# Antibody variants against a Turicibacter DUF5348 protein

The target is a DUF5348 domain-containing protein from Turicibacter, possibly just one domain of it. Its site consists mostly of β-strands, with a few loop residues, and mixes hydrophobic, aromatic and acidic side chains.

Target sequence: MATHNMYVQIIFDEKTKKFNCYADLGEVLTTLNDGDVFTISQQDTTNVLGTIKYSEDCKPYGYYFVSNDGQLTIELNDGMYGFIERQREDEND

Starting antibody Fv: VH: QVQLVQSGAEVKKPGASVKVSCKASGYTFTKYVINWVRQAPGQGLEWMGWISAEFDTTDYAQKVQGRVTMTADTSTSTAYMDLRSLRSDDTAVYYCARLATRTEHGVTDVWGQGTTVTVSS VL: DIVMTQTPLSLSVTPGQPASISCKSSQSLPIFPYYKPFYWYLQKPGQPPQLLIYEVSNRFSGVPDRFSGSGSGTDFTLKISRVEAEDVGIYYCMQDEKLRLTFGQGTKVEIK

Predicted complex (target, then binder):
């Protein structure tokens, strides 16, 4: 199985209270959960690998990103960009 | 081949509702959102929103927020757009579209044929 | 939401002459290596819109090489090096930042 990084935009889903990942003009990929690995894109020049975390005190939606070295913490909001690792086609687990 | 086929033309009075359907074929319906775009006579394109059948979630343009409901039926691969409290300025051609996405075989961009909705007294 | 402003709104072009359409966004659009949220569409009379250019500068399948797109930030341009009769229609720019789409007003291109 080949894997690759997918550029995604995250959009908060008010029904599920989770962020969903989309590629292109609306290719539907997956949902982010607490503990998921994510690479966050900053200002189109910096990509930082880390982990998605949840805390009910975190604004606006309770999710934030923590880099692997702990030096970067970002509260998640709509339209942020990043990468997820995806296996090509039929990624059923 | 990817295809979107829409329901037929509608004539409505102000205050009524209209529900336009968009039947998808040739691809896995839940893998891509369906966008809705309208065009009033002699006017430009106006995005109304999209629906993801996978997540059962929507995002609506501010101008129609509160008056529109988009739904999807995965058993029939059909998206719906329901616009309520119709006004004369809702007269338009309504399109559904699966906009440009990359596949293993290139980029695909597909629009339905359009549904004319006329709102008049 | 991001407002897309096209100029000119109308062009009348002698066949074989170049045409240029400008589109300005109300906010700078991010350009990433694999994600560029800017597109050009052509709507020929009586037809749905059709994609011409995706991700700023890539020609969609079947689009002649006389069409070219460029730009970054807030300023984007579609050029037609030699306008032909089949190019008549209304050209729209479009952006999809945060999957919220906005179109320019359209530029009507006619043959003199």
């Amino acid at each position: 199985m080949a894997t690759h990084n997918m550029y995604v935009q995250i959009i908060f889903d008010e029904k599920t209270k989770k962020f969903n990942c989309y590629a292109d003009l609306g290719e539907v990929l997956t949902t982010l959960n607490d503990g998921d690995v994510f690479t966050i894109s900053q200002q189109d020049t910096t990509n930082v690998l880390g982990t998605i975390k949840y805390s009910e005190d975190c604004k606006p939606y309770g999710y934030y990103f923590v880099s692997n070295d702990g030096q970067l913490t970002i509260e998640l909001n709509d339209g942020m960009y990043g990468f997820i690792e995806r296996q090509r086609e039929d990624e059923n687990d | 081949q990817v295809q979107l086929v829409q329901s037929g033309a509608e004539v409505k009075k102000p205050g009524a509702s209209v529900k336009v359907s968009c039947k998808a074929s040739g691809y896995t319906f839940t893998k891509y959102v369906i966008n809705w775009v309208r065009q009033a006579p002699g006017q430009g394109l106006e995005w109304m929103g999209w629906i993801s059948a996978e997540f059962d979630t929507t995002d609506y343009a501010q101008k129609v927020q509160g008056r529109v409901t988009m739904t999807a039926d995965t058993s029939t691969s059909t998206a719906y757009m329901d616009l309520r409290s119709l006004r004369s300025d809702d007269t338009a051609v309504y399109y559904c579209a699966r906009l440009a996405t990359r596949t293993e075989h290139g980029v695909t961009d597909v629009w339905g044929q359009g549904t004319t909705v006329t709102v008049s007294s | 939401d991001i407002v897309m402003t096209q100029t000119p709104l109308s062009l009348s072009v002698t066949p074989g002459q170049p045409a240029s359409i400008s589109c300005k966004s109300s906010q700078s659009l991010p350009i990433f290596p694999y994600y560029k949220p800017f597109y050009w569409y052509l709507q020929k009379p009586g037809q749905p819109p059709q994609l011409l250019i995706y991700e700023v500068s890539n020609r969609f399948s079947g689009v002649p090489d006389r069409f070219s797109g460029s730009g970054s930030g807030t300023d984007f341009t579609l050029k037609i090096s030699r306008v032909e009769a089949e190019d008549v229609g209304i050209y729209y720019c479009m952006q999809d930042e945060k999957l919220r789409l906005t179109f320019g007003q359209g530029t009507k291109v006619e043959i003199k």

All structures and binding effects here come from computation, not measurement. Numbering runs sequentially along each chain rather than by an antibody scheme. Binder residues are marked VH or VL, and unmarked residues belong to the target. Each variant is made from, and compared with, the best design so far, called the incumbent.

## The loop at target D24 and L25

Q: VH A100, in CDR-H3, only grazes target D24 and L25. How does VH A100I fare?

A: It is far superior by the score and becomes the incumbent. The isoleucine rests against L25, and their backbones form a hydrogen bond, although VL E97 loses its bond to Y81. The larger hydrophobic side chain probably buries L25 better and steadies the backbone pairing.

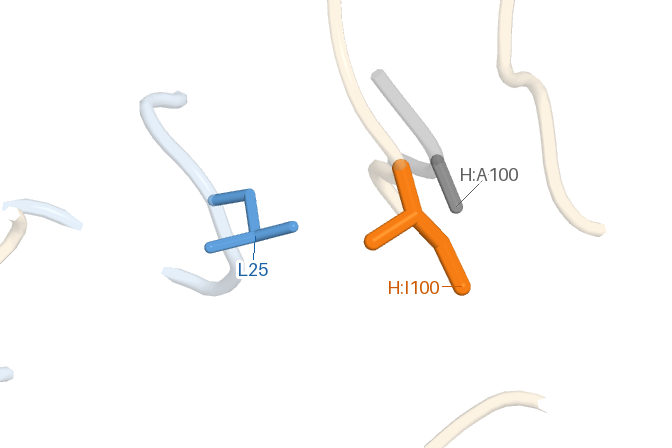
VH A100I beside target L25, with the old side chain in gray, the new one in orange and the target in blue. The close-ups each come from a single predicted structure, whose polar contacts are dashed; only those that persist from model to model count as bonds in the text.

Q: VH I100 and VL D96 both touch target L25, while VL Y35 lies against Y7 and Y81. What comes of VH I100L + VL Y35R + VL D96S?

A: This variant is superior by the score, and all three edits carry forward. VH L100 keeps the L25 contacts and adds D24, VL R35 still meets Y7 and Y81, and VL S96 hardly reaches L25. Elsewhere, VL E97 hydrogen-bonds to Q9 and Y81, and VL L99 reaches I11. Removing a carboxylate from beside a leucine may help, but no single edit can be credited.

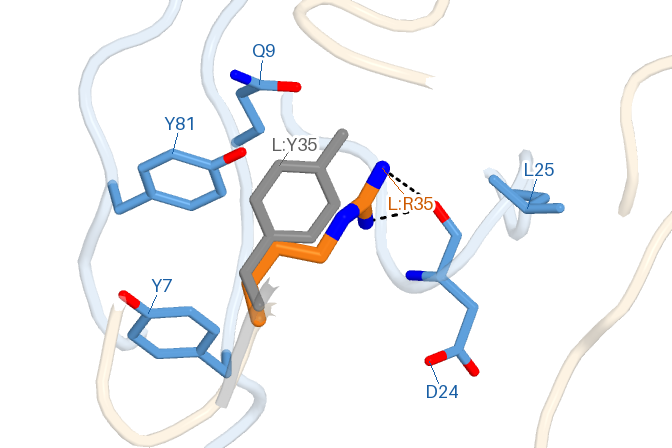
VL Y35R with target Y7, Q9, D24, L25 and Y81.

## The strand from target G26 to T30 and its surroundings

Q: VH E54, in CDR-H2, leans on target V28. What does VH E54L do?

A: The score is about level, so the incumbent stays. Leucine touches V28 just as glutamate does, which suggests that extra hydrophobicity adds little here.

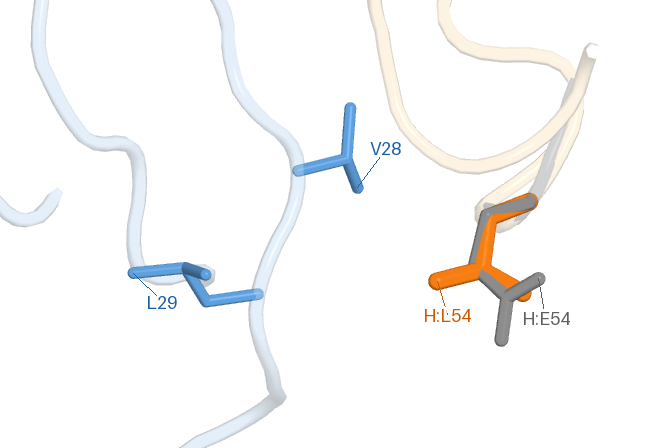
VH E54L near target V28 and L29.

Q: VH Y32 contacts target E27, VL P33 contacts D44, and VL L99 sits against I11, Y22 and L25. How does VH Y32N + VL P33H + VL L99Y compare?

A: By the score it is far inferior, and it is dropped. No reliable bound arrangement emerges, so its contacts are unknown. Tyrosine might crowd the space that VL L99 fills, but either other edit could contribute.

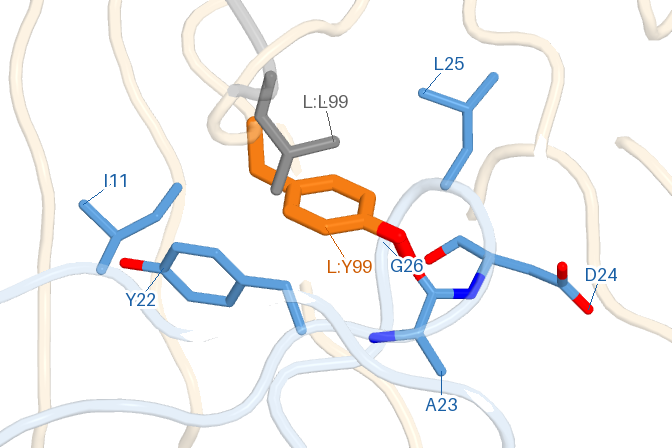
VL L99Y among target I11, Y22, L25 and G26.

Q: The ring of VH Y32, in CDR-H1, lies against target E27. What happens with VH Y32V?

A: Variant and incumbent are roughly tied, and tyrosine stays. Valine only brushes G26, E27 and V28, so the ring's contact appears dispensable.

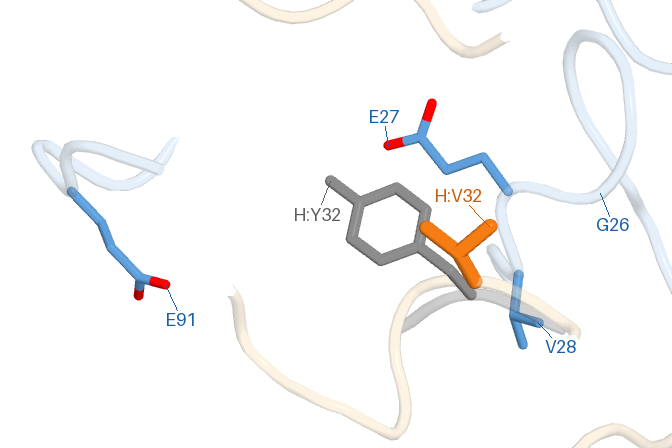
VH Y32V with target G26, E27, V28 and E91.

Q: VH Y32 touches target E27, VH E104 skims R88, and VL Y34 rests on Y7 and F83. Where does VH Y32H + VH E104K + VL Y34G rank?

A: It is far inferior by the score and is set aside. The antibody cannot be placed with confidence, leaving no contacts to show whether the histidine, the charge reversal, the lost VL ring or their combination is responsible.

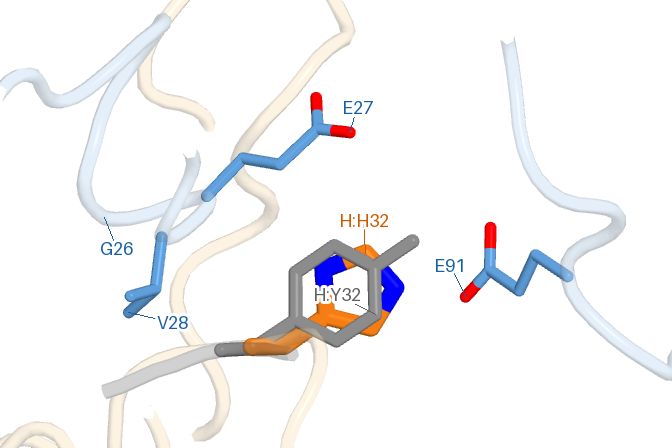
VH Y32H laid onto the incumbent's pose, near target G26, E27, V28 and E91.

Q: VH V33 touches target Y22 and G26 and shares a backbone hydrogen bond with G26. What is the effect of VH V33K?

A: This edit alone makes the design far inferior by the score, so valine remains. The predicted pose is too uncertain to read. A long, charged lysine probably fits poorly where the two backbones approach so closely.

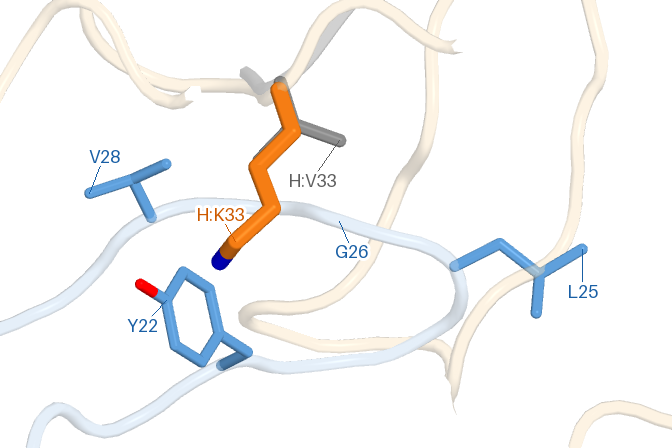
VH V33K overlaid on the incumbent's pose, with target Y22, L25, G26 and V28.

Q: VH Y32 meets target E27, VH F55 spans N20, Y22, V28 and T30, and VH L99 presses on L25. What follows from VH Y32F + VH F55Y + VH L99G?

A: The result is far inferior by the score, and none of the edits is kept. No dependable complex is predicted. Glycine removes a hydrophobic partner of L25 and may loosen CDR-H3, while the added hydroxyl at VH 55 may be hard to accommodate. These possibilities cannot be separated here.

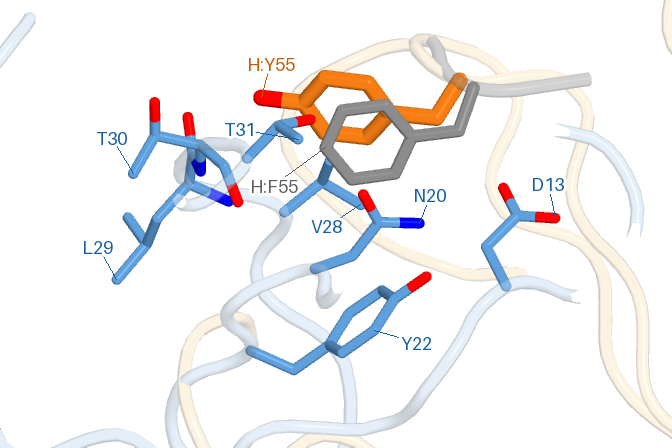
VH F55Y superimposed on the incumbent's pose, with target N20, Y22, V28 and T30.

## The aromatic patch and the heavy-chain contacts

Q: VL Y34, in CDR-L1, rests on target Y7 and F83. How does VL Y34G do on its own?

A: It scores about the same and is not adopted. Glycine retains only a faint contact with Y7, so this aromatic packing seems to contribute little. The edit by itself therefore does not explain the result of VH Y32H + VH E104K + VL Y34G.

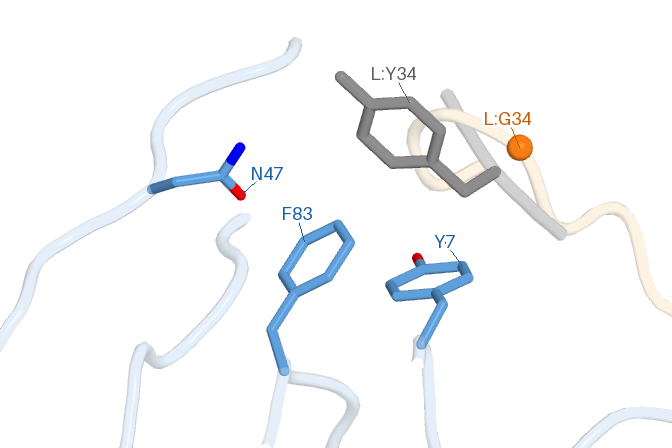
VL Y34G beside target Y7, N47 and F83.

Q: VH L99, in CDR-H3, lies against target L25. What does VH L99E bring?

A: The variant is far inferior by the score, and leucine is retained. There is no trustworthy pose, but burying a carboxylate against L25, near acidic D24 and E27, is likely to be costly. A need for hydrophobic packing here would also fit the variant containing VH L99G.

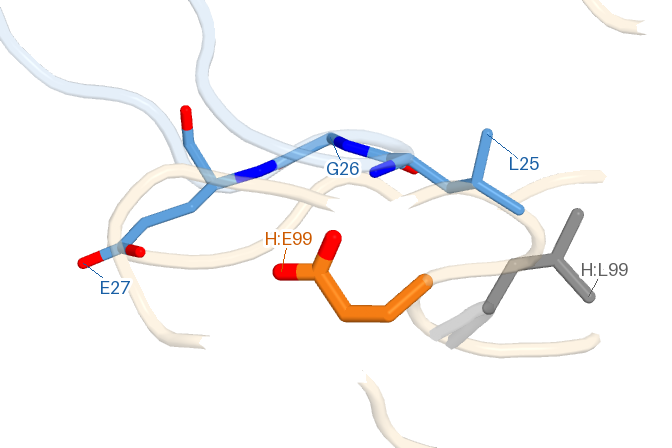
VH L99E placed on the incumbent's pose, with target L25, G26 and E27.

Q: VH G26 grazes target N92 and D93, VH T101 contacts D24 and E27, and VL R35 contacts Y7 and Y81. How does VH G26Y + VH T101G + VL R35M fare?

A: The score hardly moves, and the incumbent stands. VH Y26 only skims D93, VH G101 scarcely reaches D24, and VL M35 keeps both aromatic partners. VL F32 gains S41, while VL E97 loses its hydrogen bond to Q9. These positions may be tolerant, or gains and losses may cancel.

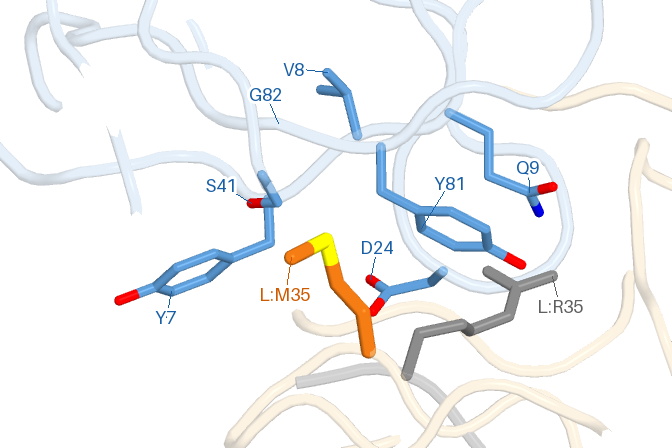
VL R35M with target Y7, Q9, D24, S41 and Y81.

Q: VH Y32 still sits against target E27. What about VH Y32L?

A: Leucine is inferior by the score and is not kept. It touches E27 too, but VH T101 loses contact with D24 and E27. Since valine is tolerated at VH 32, leucine's particular shape may disturb its neighbors. The contacts do not settle this, as the variant containing VH T101G holds level.

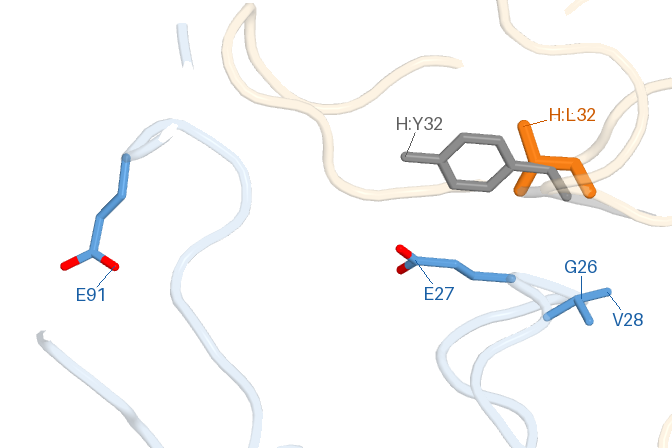
VH Y32L near target G26, E27, V28 and E91.

## Around target L25, Y7 and Y81

Q: VL S96, in CDR-L3, is only just within reach of target L25. What results from VL S96V?

A: By the score the variant is superior, and it becomes the incumbent. Valine packs against L25, and VL L99 gains G26. The hydrogen bonds from VL E97 to Q9 and Y81 disappear, as does the one from the VL K98 backbone to Q9. A compact nonpolar contact with L25 apparently outweighs them.

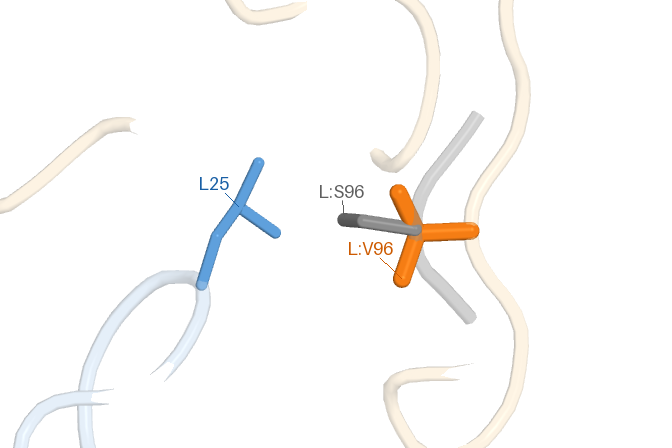
VL S96V next to target L25.

Q: VH N35 brushes target L25. VH R102 holds D24 through packing, a salt bridge and a backbone hydrogen bond, while VL R35 bonds to the D24 backbone and touches Y81. How does VH N35W + VH R102N + VL R35N compare?

A: It is about even with the incumbent, which stays. VH W35 lies against L25 and hydrogen-bonds to its backbone, and VH N102 keeps only the backbone bond to D24. VL N35 touches Y7 and Y81 and hydrogen-bonds to the latter, while several other contacts shift. Better coverage of L25 may offset the reduced contact with D24.

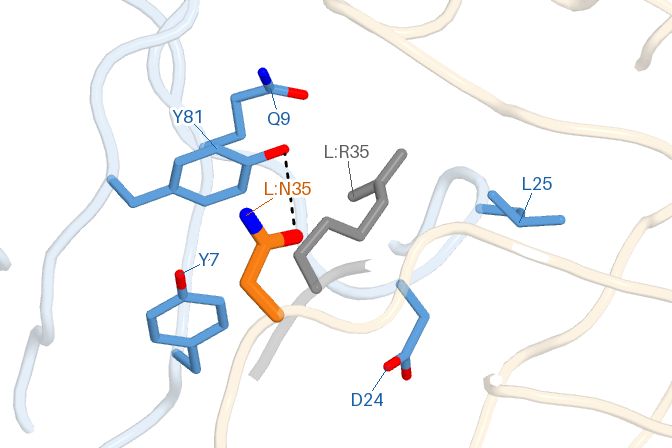
VL R35N with target Y7, Q9, D24, L25 and Y81.

Q: VL Y34 continues to contact target Y7 and F83. What does VL Y34M change?

A: The score is essentially unchanged, so tyrosine remains. Methionine reaches the same two rings. Together with the glycine result, this suggests a permissive position.

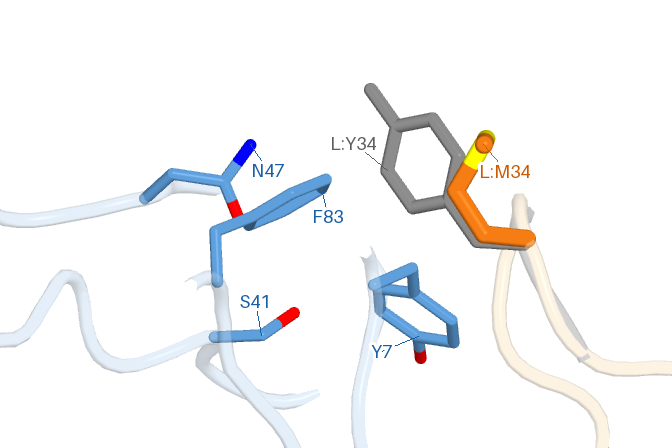
VL Y34M among target Y7, S41, N47 and F83.

Q: VL V96 sits against target L25. Where does VL V96L rank?

A: It is far inferior by the score, and valine stays. Leucine still touches L25, but VH L100 loses D24 and VH T101 loses D24 and E27. A new salt bridge from VH K31 to E27 and a hydrogen bond from VL E97 to Y81 do not compensate. The longer side chain probably overfills the space and shifts the target against CDR-H3.

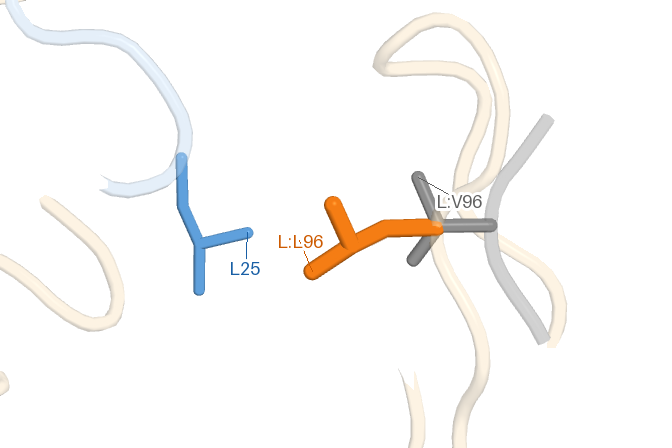
VL V96L beside target L25.

## The whole interface

The best design is the incumbent that VL S96V produces. It differs from the start by VH A100L + VL Y35R + VL D96V, is far superior to it by the score, and has a confidently predicted interface.

Final sequence: VH: QVQLVQSGAEVKKPGASVKVSCKASGYTFTKYVINWVRQAPGQGLEWMGWISAEFDTTDYAQKVQGRVTMTADTSTSTAYMDLRSLRSDDTAVYYCARLLTRTEHGVTDVWGQGTTVTVSS VL: DIVMTQTPLSLSVTPGQPASISCKSSQSLPIFPYRKPFYWYLQKPGQPPQLLIYEVSNRFSGVPDRFSGSGSGTDFTLKISRVEAEDVGIYYCMQVEKLRLTFGQGTKVEIK

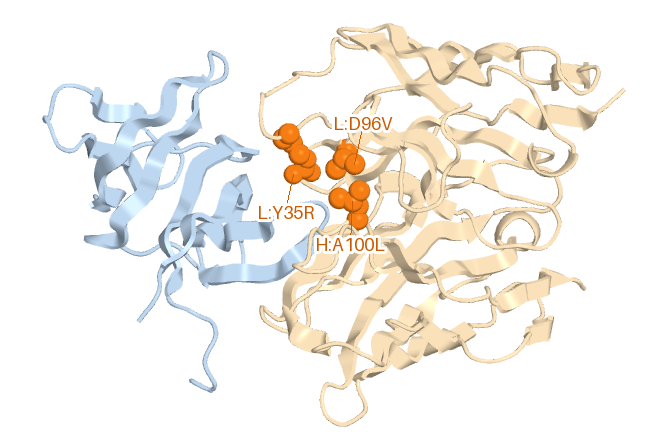
The final complex, with the target in pale blue, the binder in pale orange and the side chains that differ from the start as orange spheres.

Above all, the predictions favor a closely fitted hydrophobic enclosure of target L25, formed by VH L99, VH L100, VL Y39, VL V96 and VL L99. They prefer leucine at VH 99, leucine or isoleucine at VH 100, and compact valine at VL 96.

The favored model also pairs the backbones of VH K31, VH V33 and VH L100 with target V28, G26 and L25, respectively. It sets VH W50 and VH F55 against Y22, and forms salt bridges from VH D56 to K15, VH R102 to D24 and VL K98 to D78, although no variant isolates those side chains. VH 54 and VL 34 tolerate the replacements tried, and VH 32 accepts tyrosine or valine better than leucine.

For predicted binding, avoid a long, charged side chain at VH 33, an acid at VH 99, and the extra bulk of leucine at VL 96.